Point mutations in a minibinder against a Sphingomonas copper(I)-binding protein

The target was a copper(I)-binding protein from Sphingomonas.

Target sequence: MMKRLVPLALLLVAACSGRSGLDVVSVEDAWVRLPAIAGRPGAGYFTLTGGKAPTRLVAVESTSAARIELHESMGAGGMAGMSGMRPLTQVNVPPGAPVPFRPGGNHAMIFGIKPEVQPGGRMPLSFRFADGSRVEAEAQVIGAGDPAP

Starting binder sequence: SLEKVLKKQLKKVLPGSKNLDKIAEALVELIEGMGKDDEEKQYEAVKKIVKYAGVKDINKFAEKLAKRLEKAGISEYLTNMMLNKILFAYRQ

Folding the sequences together gives this model.
């Protein structure tokens, strides 16, 4: 019973810092798979969770990469990988709902990853939303052959 | 068919190979396994690719294959995922 009052204290702290989570969009479980061949793009994954109001993710950026593109899932047909990868210029984030970016689904392609980004390290990601807000995350970096986190 | 397209590209990478049909079929199996998120099918497919390609320099094979796949219209994302699987299965 005492343990449930601790979340209320965390809400108070989050309100002071915007850490309530449910009031604003959040980004969780961010990770990056490095390419097997240097110079090719990496893949980025994460989960967006909407706050009280709907929003849209409009860009993902990193000081450790040249460019990040968001892409739609491969689809169910198998052959969609040949023609079905569409760029996403924005991602709708409904209130309170998770929007996953996972292998085989929606994903980020990360171009020009700096050489200091190595397996076991972290890569900063900045998520820019349509209202001008940003959410910062430190993505876990794994090698091309490592198991997904 | 995708298999026929892949076989034409594979002939440019491994012109002397007698296993082009088998490698092309395994590449289709890999793509299908990735689309269905079927890890076991992916693993079995890449084992076949490594076995039938039989190359000494898997990195050169993978780089040449990647360029041919992309010229054939396979997305860069899918190509990178396929290369990741092939290269790390080869090293097992």
């Amino acid at each position: 019973m005492m343990k449930r009052l601790v979340p209320l204290a965390l809400l108070l702290v989050a309100a002071c810092s915007g850490r309530s989570g449910l009031d604003v969009v959040s980004v969780e479980d961010a990770w990056v798979r490095l390419p097997a061949i240097a110079g090719r793009p990496g893949a980025g994954y994460f989960t967006l969770t909407g706050g009280k109001a709907p929003t849209r993710l409009v860009a993902v950026e990193s000081t450790s990469a040249a460019r990040i593109e968001l892409h739609e899932s491969m689809g169910a047909g198998g052959m969609a990988g040949m023609s079905g990868m569409r760029p996403l210029t924005q991602v709708n984030v409904p209130p309170g709902a998770p929007v996953p970016f996972r292998p085989g689904g929606n994903h980020a392609m990360i171009f020009g990853i700096k050489p200091e980004v190595q397996p076991g390290g972290r890569m900063p990601l900045s998520f820019r939303f349509a209202d001008g807000s940003r959410v910062e995350a430190e993505a876990q970096v794994i090698g091309a052959g490592d198991p997904a986190p | 068919s995708l298999e026929k397209v892949l076989k034409k590209q594979l002939k440019k990478v491994l012109p002397g190979s007698k296993n082009l049909d088998k490698i092309a079929e395994a590449l289709v199996e890999l793509i299908e396994g990735m689309g269905k998120d079927d890890e076991e099918k992916q693993y079995e497919a890449v084992k076949k690719i490594v076995k039938y390609a039989g190359v000494k320099d898997i990195n050169k094979f993978a780089e040449k294959l990647a360029k041919r796949l992309e010229k054939a219209g396979i997305s860069e994302y899918l190509t990178n995922m396929m290369l990741n699987k092939i290269l790390f299965a080869y090293r097992q």

Binding was never measured, and all structures and effects described here came from structure prediction.

1. F88R, in binder helix 5, decreased the predicted affinity. The phenylalanine had rested on target loop residues A144 and G145. Arginine kept only the G145 contact and placed its positive charge near target R33, while binder L2 lost contact with target M82. Charge repulsion and reduced packing may both have contributed, and F88 was retained.

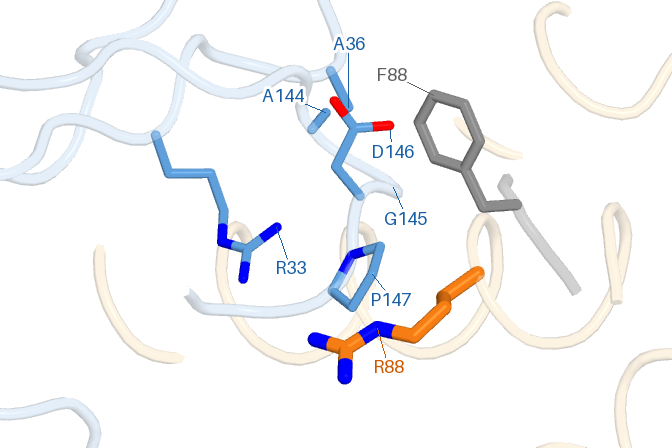
F88R, with the old side chain in gray, the new one in orange, and target residues including R33, A144 and G145 in blue. The close-ups each come from a single predicted structure, whose polar contacts are dashed; the text counts only contacts that most of the models share.

2. A66W, in binder helix 4, was predicted to be severely damaging. The alanine had only grazed target R40, and the mutant could not be placed on the target with confidence. There may have been too little room for a bulky indole ring beside this target loop.

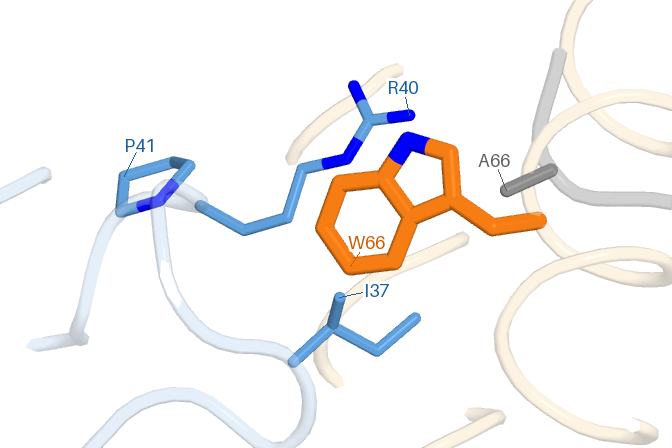
A66W with target residues I37, R40 and P41.

3. With L87F, in binder helix 5, the modelled interaction became weaker. Leucine had packed against target I37, whereas phenylalanine lay against target A36, and binder A62 gained contact with I37. The branched aliphatic side chain probably fitted the isoleucine better than a flat ring did.

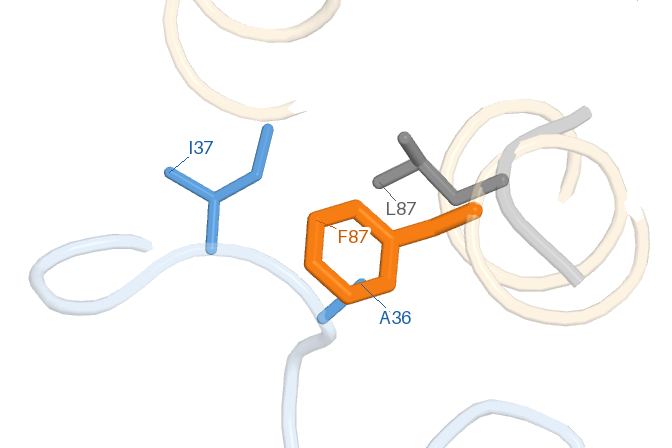
L87F beside target residues A36 and I37.

4. E70K, in binder helix 4, sharply decreased the predicted affinity. The glutamate had formed a salt bridge with target R40, and no reliable binding geometry emerged for the mutant. Reversing the charge presumably turned an attraction into a repulsion.

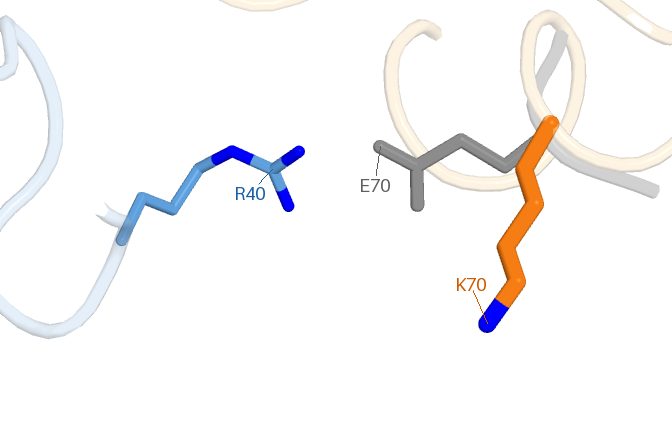
E70K with target residue R40.

5. A62S, also in binder helix 4, was predicted to impair binding. Alanine and serine each made only marginal contact with target I37, so the contacts did not explain the loss. The starting design remained the parent sequence.

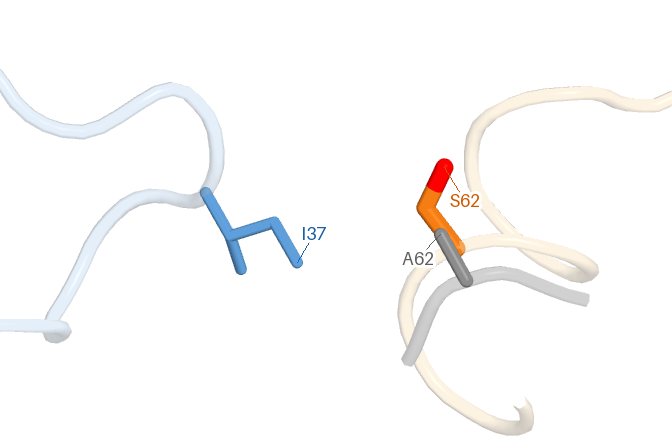
A62S next to target residue I37.

6. The modelled interface deteriorated with F88Y in binder helix 5. Tyrosine stayed against target G145 but lost the contact that phenylalanine had made with target A144. The added hydroxyl may have shifted the ring on this small nonpolar patch.

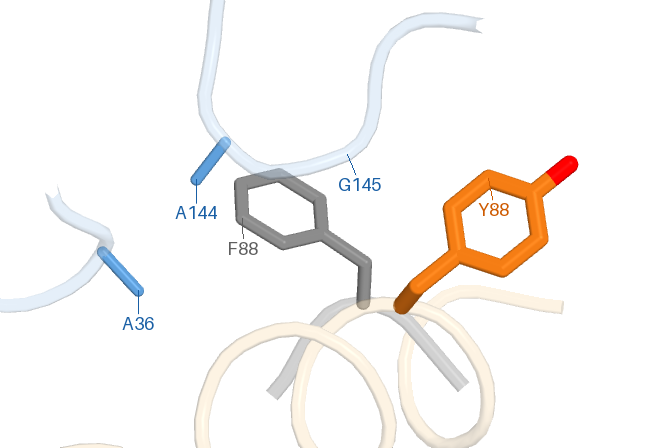
F88Y with target residues A36, A144 and G145.

7. N59T, in binder helix 4, increased the predicted affinity. Neither residue touched the target consistently, so the effect was probably indirect. Elsewhere, binder Y77 gained a hydrogen bond to the backbone of target G104, binder L78 gained packing against target M82, and the backbone hydrogen bond between binder S75 and target G81 disappeared. How the threonine produced these shifts was unclear. This mutant became the parent sequence.

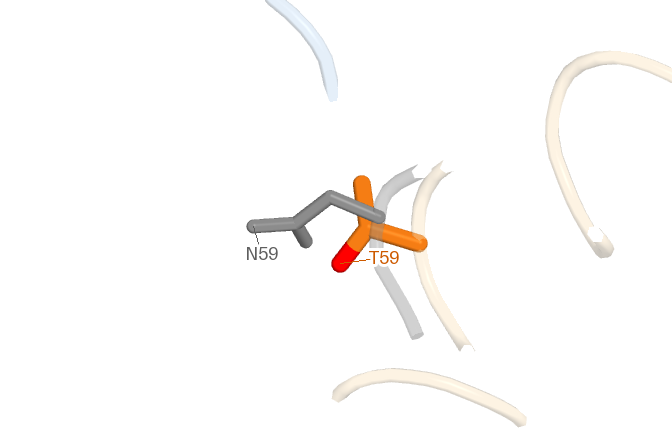
N59T, with no target residue near enough to be drawn.

8. F88R, now made in binder helix 5 alongside T59, was predicted to be damaging. In this parent sequence, F88 covered target A36, A144 and G145. Arginine touched G145 and hydrogen-bonded to its backbone but left both alanines, and binder L2 lost contact with target M79. The new bond apparently did not make up for the nonpolar packing; loss of A144 contact was common to the arginine and tyrosine mutants.

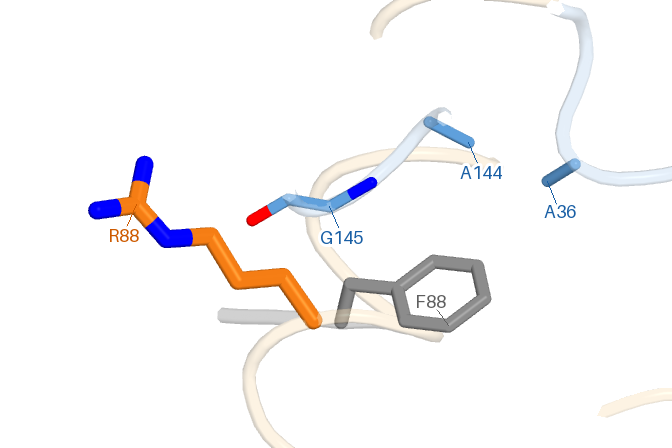
F88R with target residues A36, A144 and G145.

9. Y77H, in binder helix 5, was predicted to impair binding greatly. Tyrosine had hydrogen-bonded to target Y45 and the backbone of target G104 while lying against target M85 and H107. The mutant's position on the target was uncertain. The shorter histidine probably could not reach the same polar partners or fill the same space.

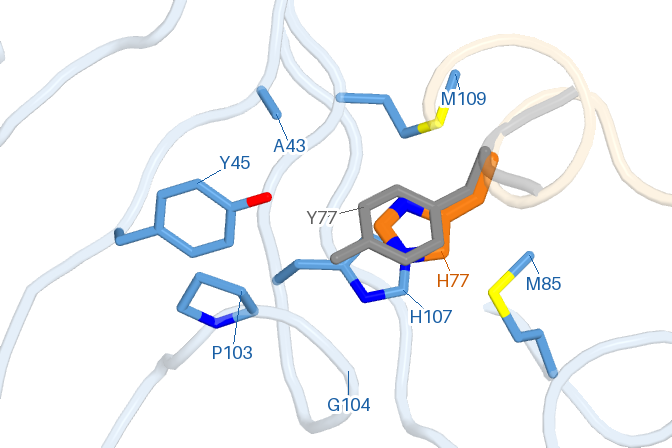
Y77H laid onto the pose of the parent sequence, with target residues including Y45, M85, G104 and H107.

10. The modelled interface improved with M34F in binder helix 2. Methionine had made no persistent target contact, and phenylalanine only brushed target G104. Binder D37 gained packing against target P103, while binder Y77 lost its hydrogen bond to G104. The rigid ring may have adjusted how this edge of the binder sat, although its own contact explained little. The mutation was carried forward with N59T.

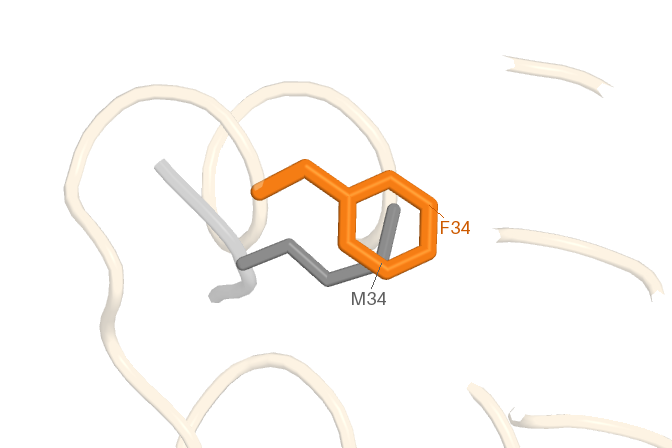
M34F, with no target residue within drawing range.

11. Y77Q, in binder helix 5, made the modelled interaction much weaker. Glutamine preserved packing against target M85, H107 and M109, but hydrogen-bonded to H107 in place of target Y45. Binder M81 gained contact with target M74, whereas binder D37 and N84 lost their packing against target P103 and A144, respectively, and binder E76 lost its salt bridge to target R40. Together with Y77H, this suggested that the site needed the size of the tyrosine ring and its reach to Y45.

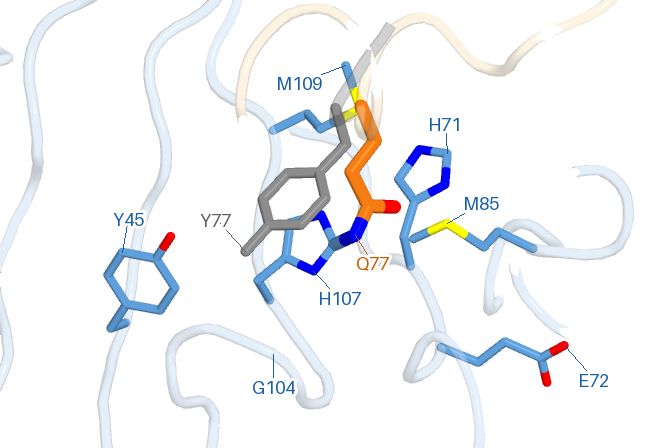
Y77Q among target residues including Y45, M85, H107 and M109.

12. Predicted affinity decreased with D37E, in a binder loop. Aspartate had rested against target P103; the longer glutamate instead formed a salt bridge with target R102, and binder Y77 regained its hydrogen bond to target G104. The contacts gave no clear explanation, although a salt bridge exposed to water often contributes little.

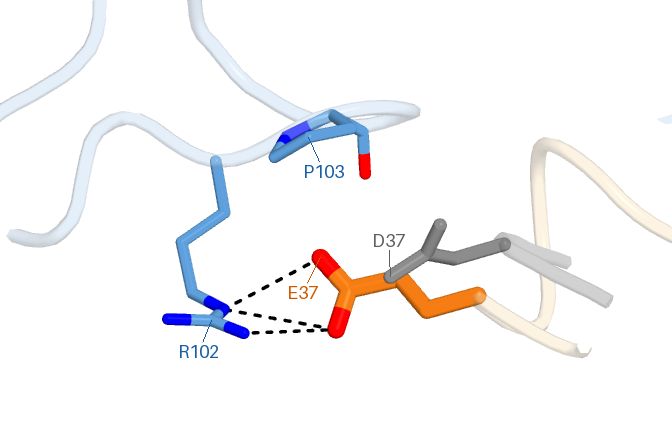
D37E with target residues R102 and P103.

13. E3Q, in binder helix 1, was predicted to be tolerated, with essentially no change in binding. Glutamate had lightly touched target M79, and glutamine made no lasting contact. The charge at this peripheral position seemed unimportant, and the parent sequence was kept.

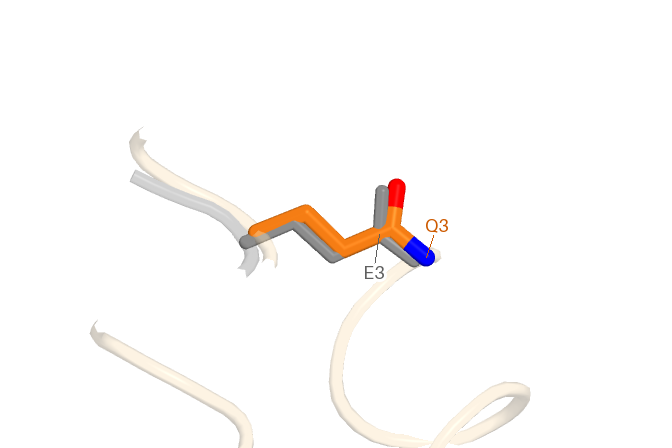
E3Q, with no target residue close enough to show.

14. The modelled interface deteriorated markedly with E70D in binder helix 4. Like glutamate, aspartate formed a salt bridge with target R40. Binder D37 lost contact with target P103, and binder Y77 gained the hydrogen bond to target G104. Holding R40 with a shorter side chain may have pulled the binder out of position, which would mean that length mattered as well as charge.

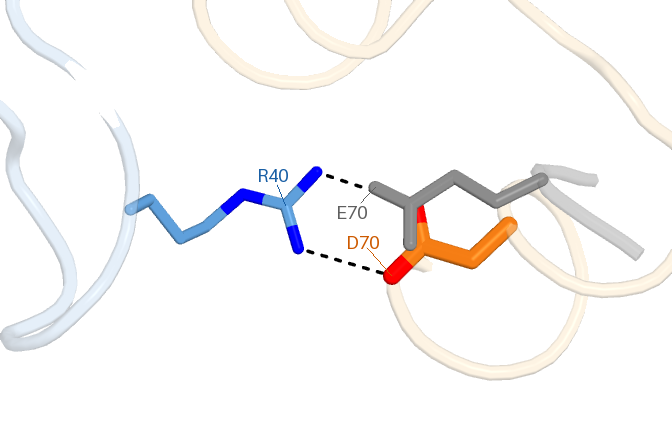
E70D beside target residue R40.

15. L83S, in binder helix 5, caused a large decrease in predicted affinity. Leucine had packed against target I37 and R40, whereas serine reached only I37; binder N84 gained packing against target A36. The small polar side chain probably left the isoleucine and the aliphatic stem of the arginine poorly covered.

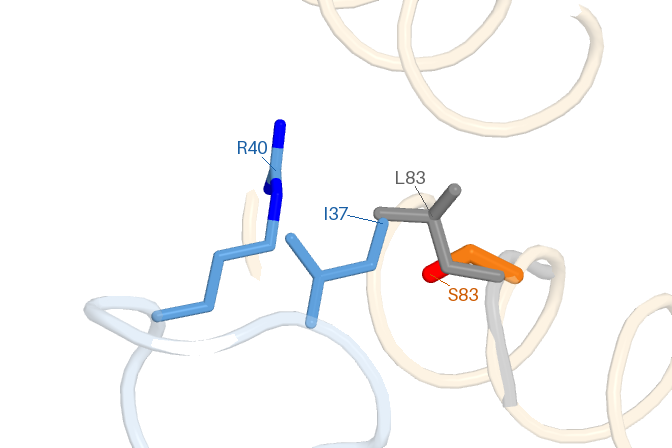
L83S with target residues I37 and R40.

The best design carried N59T and M34F. Its interface was modelled with confidence, and its predicted binding was far better than that of the starting design.

Final binder sequence: SLEKVLKKQLKKVLPGSKNLDKIAEALVELIEGFGKDDEEKQYEAVKKIVKYAGVKDITKFAEKLAKRLEKAGISEYLTNMMLNKILFAYRQ

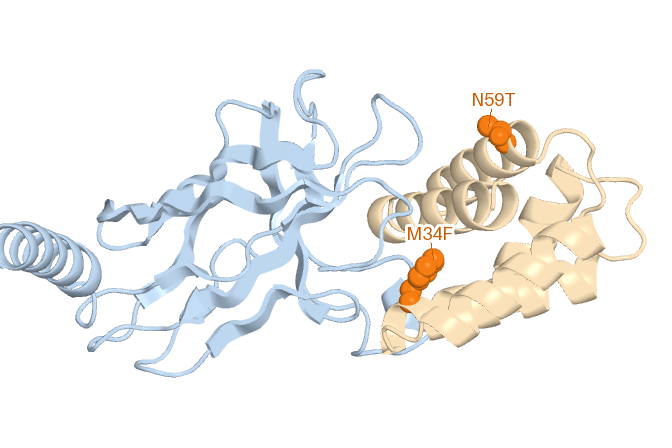
The final complex, with the target in pale blue, the binder in pale orange, and the side chains changed by N59T and M34F as orange spheres.

Overall, the predictions favored a binder that gripped the target's A36–P41 loop with helices 4 and 5. Target R40 called for an acidic side chain of glutamate's length at binder position 70, and target I37 was best served by leucines at binder positions 83 and 87. Helix 5 also needed tyrosine at position 77, bonded to target Y45 and seated against target M85, H107 and M109, and a nonpolar phenylalanine at position 88 over target A36, A144 and G145.

Other modelled contacts were not probed by mutation. Binder E76 and N80 made polar contacts with target R40, binder N84 bonded to the backbone of target A36, and binder L2, I31 and L78 covered the target's methionine-rich patch around M82.

The predicted gains came from outside this core, with threonine at binder position 59 and phenylalanine at 34. The predictions disfavored a positive charge facing target R33 or R40, tryptophan at binder position 66, shorter side chains at 70, 77 or 83, serine at 62 and glutamate at 37. They also gave no advantage to mutants that traded existing packing for a new hydrogen bond or salt bridge.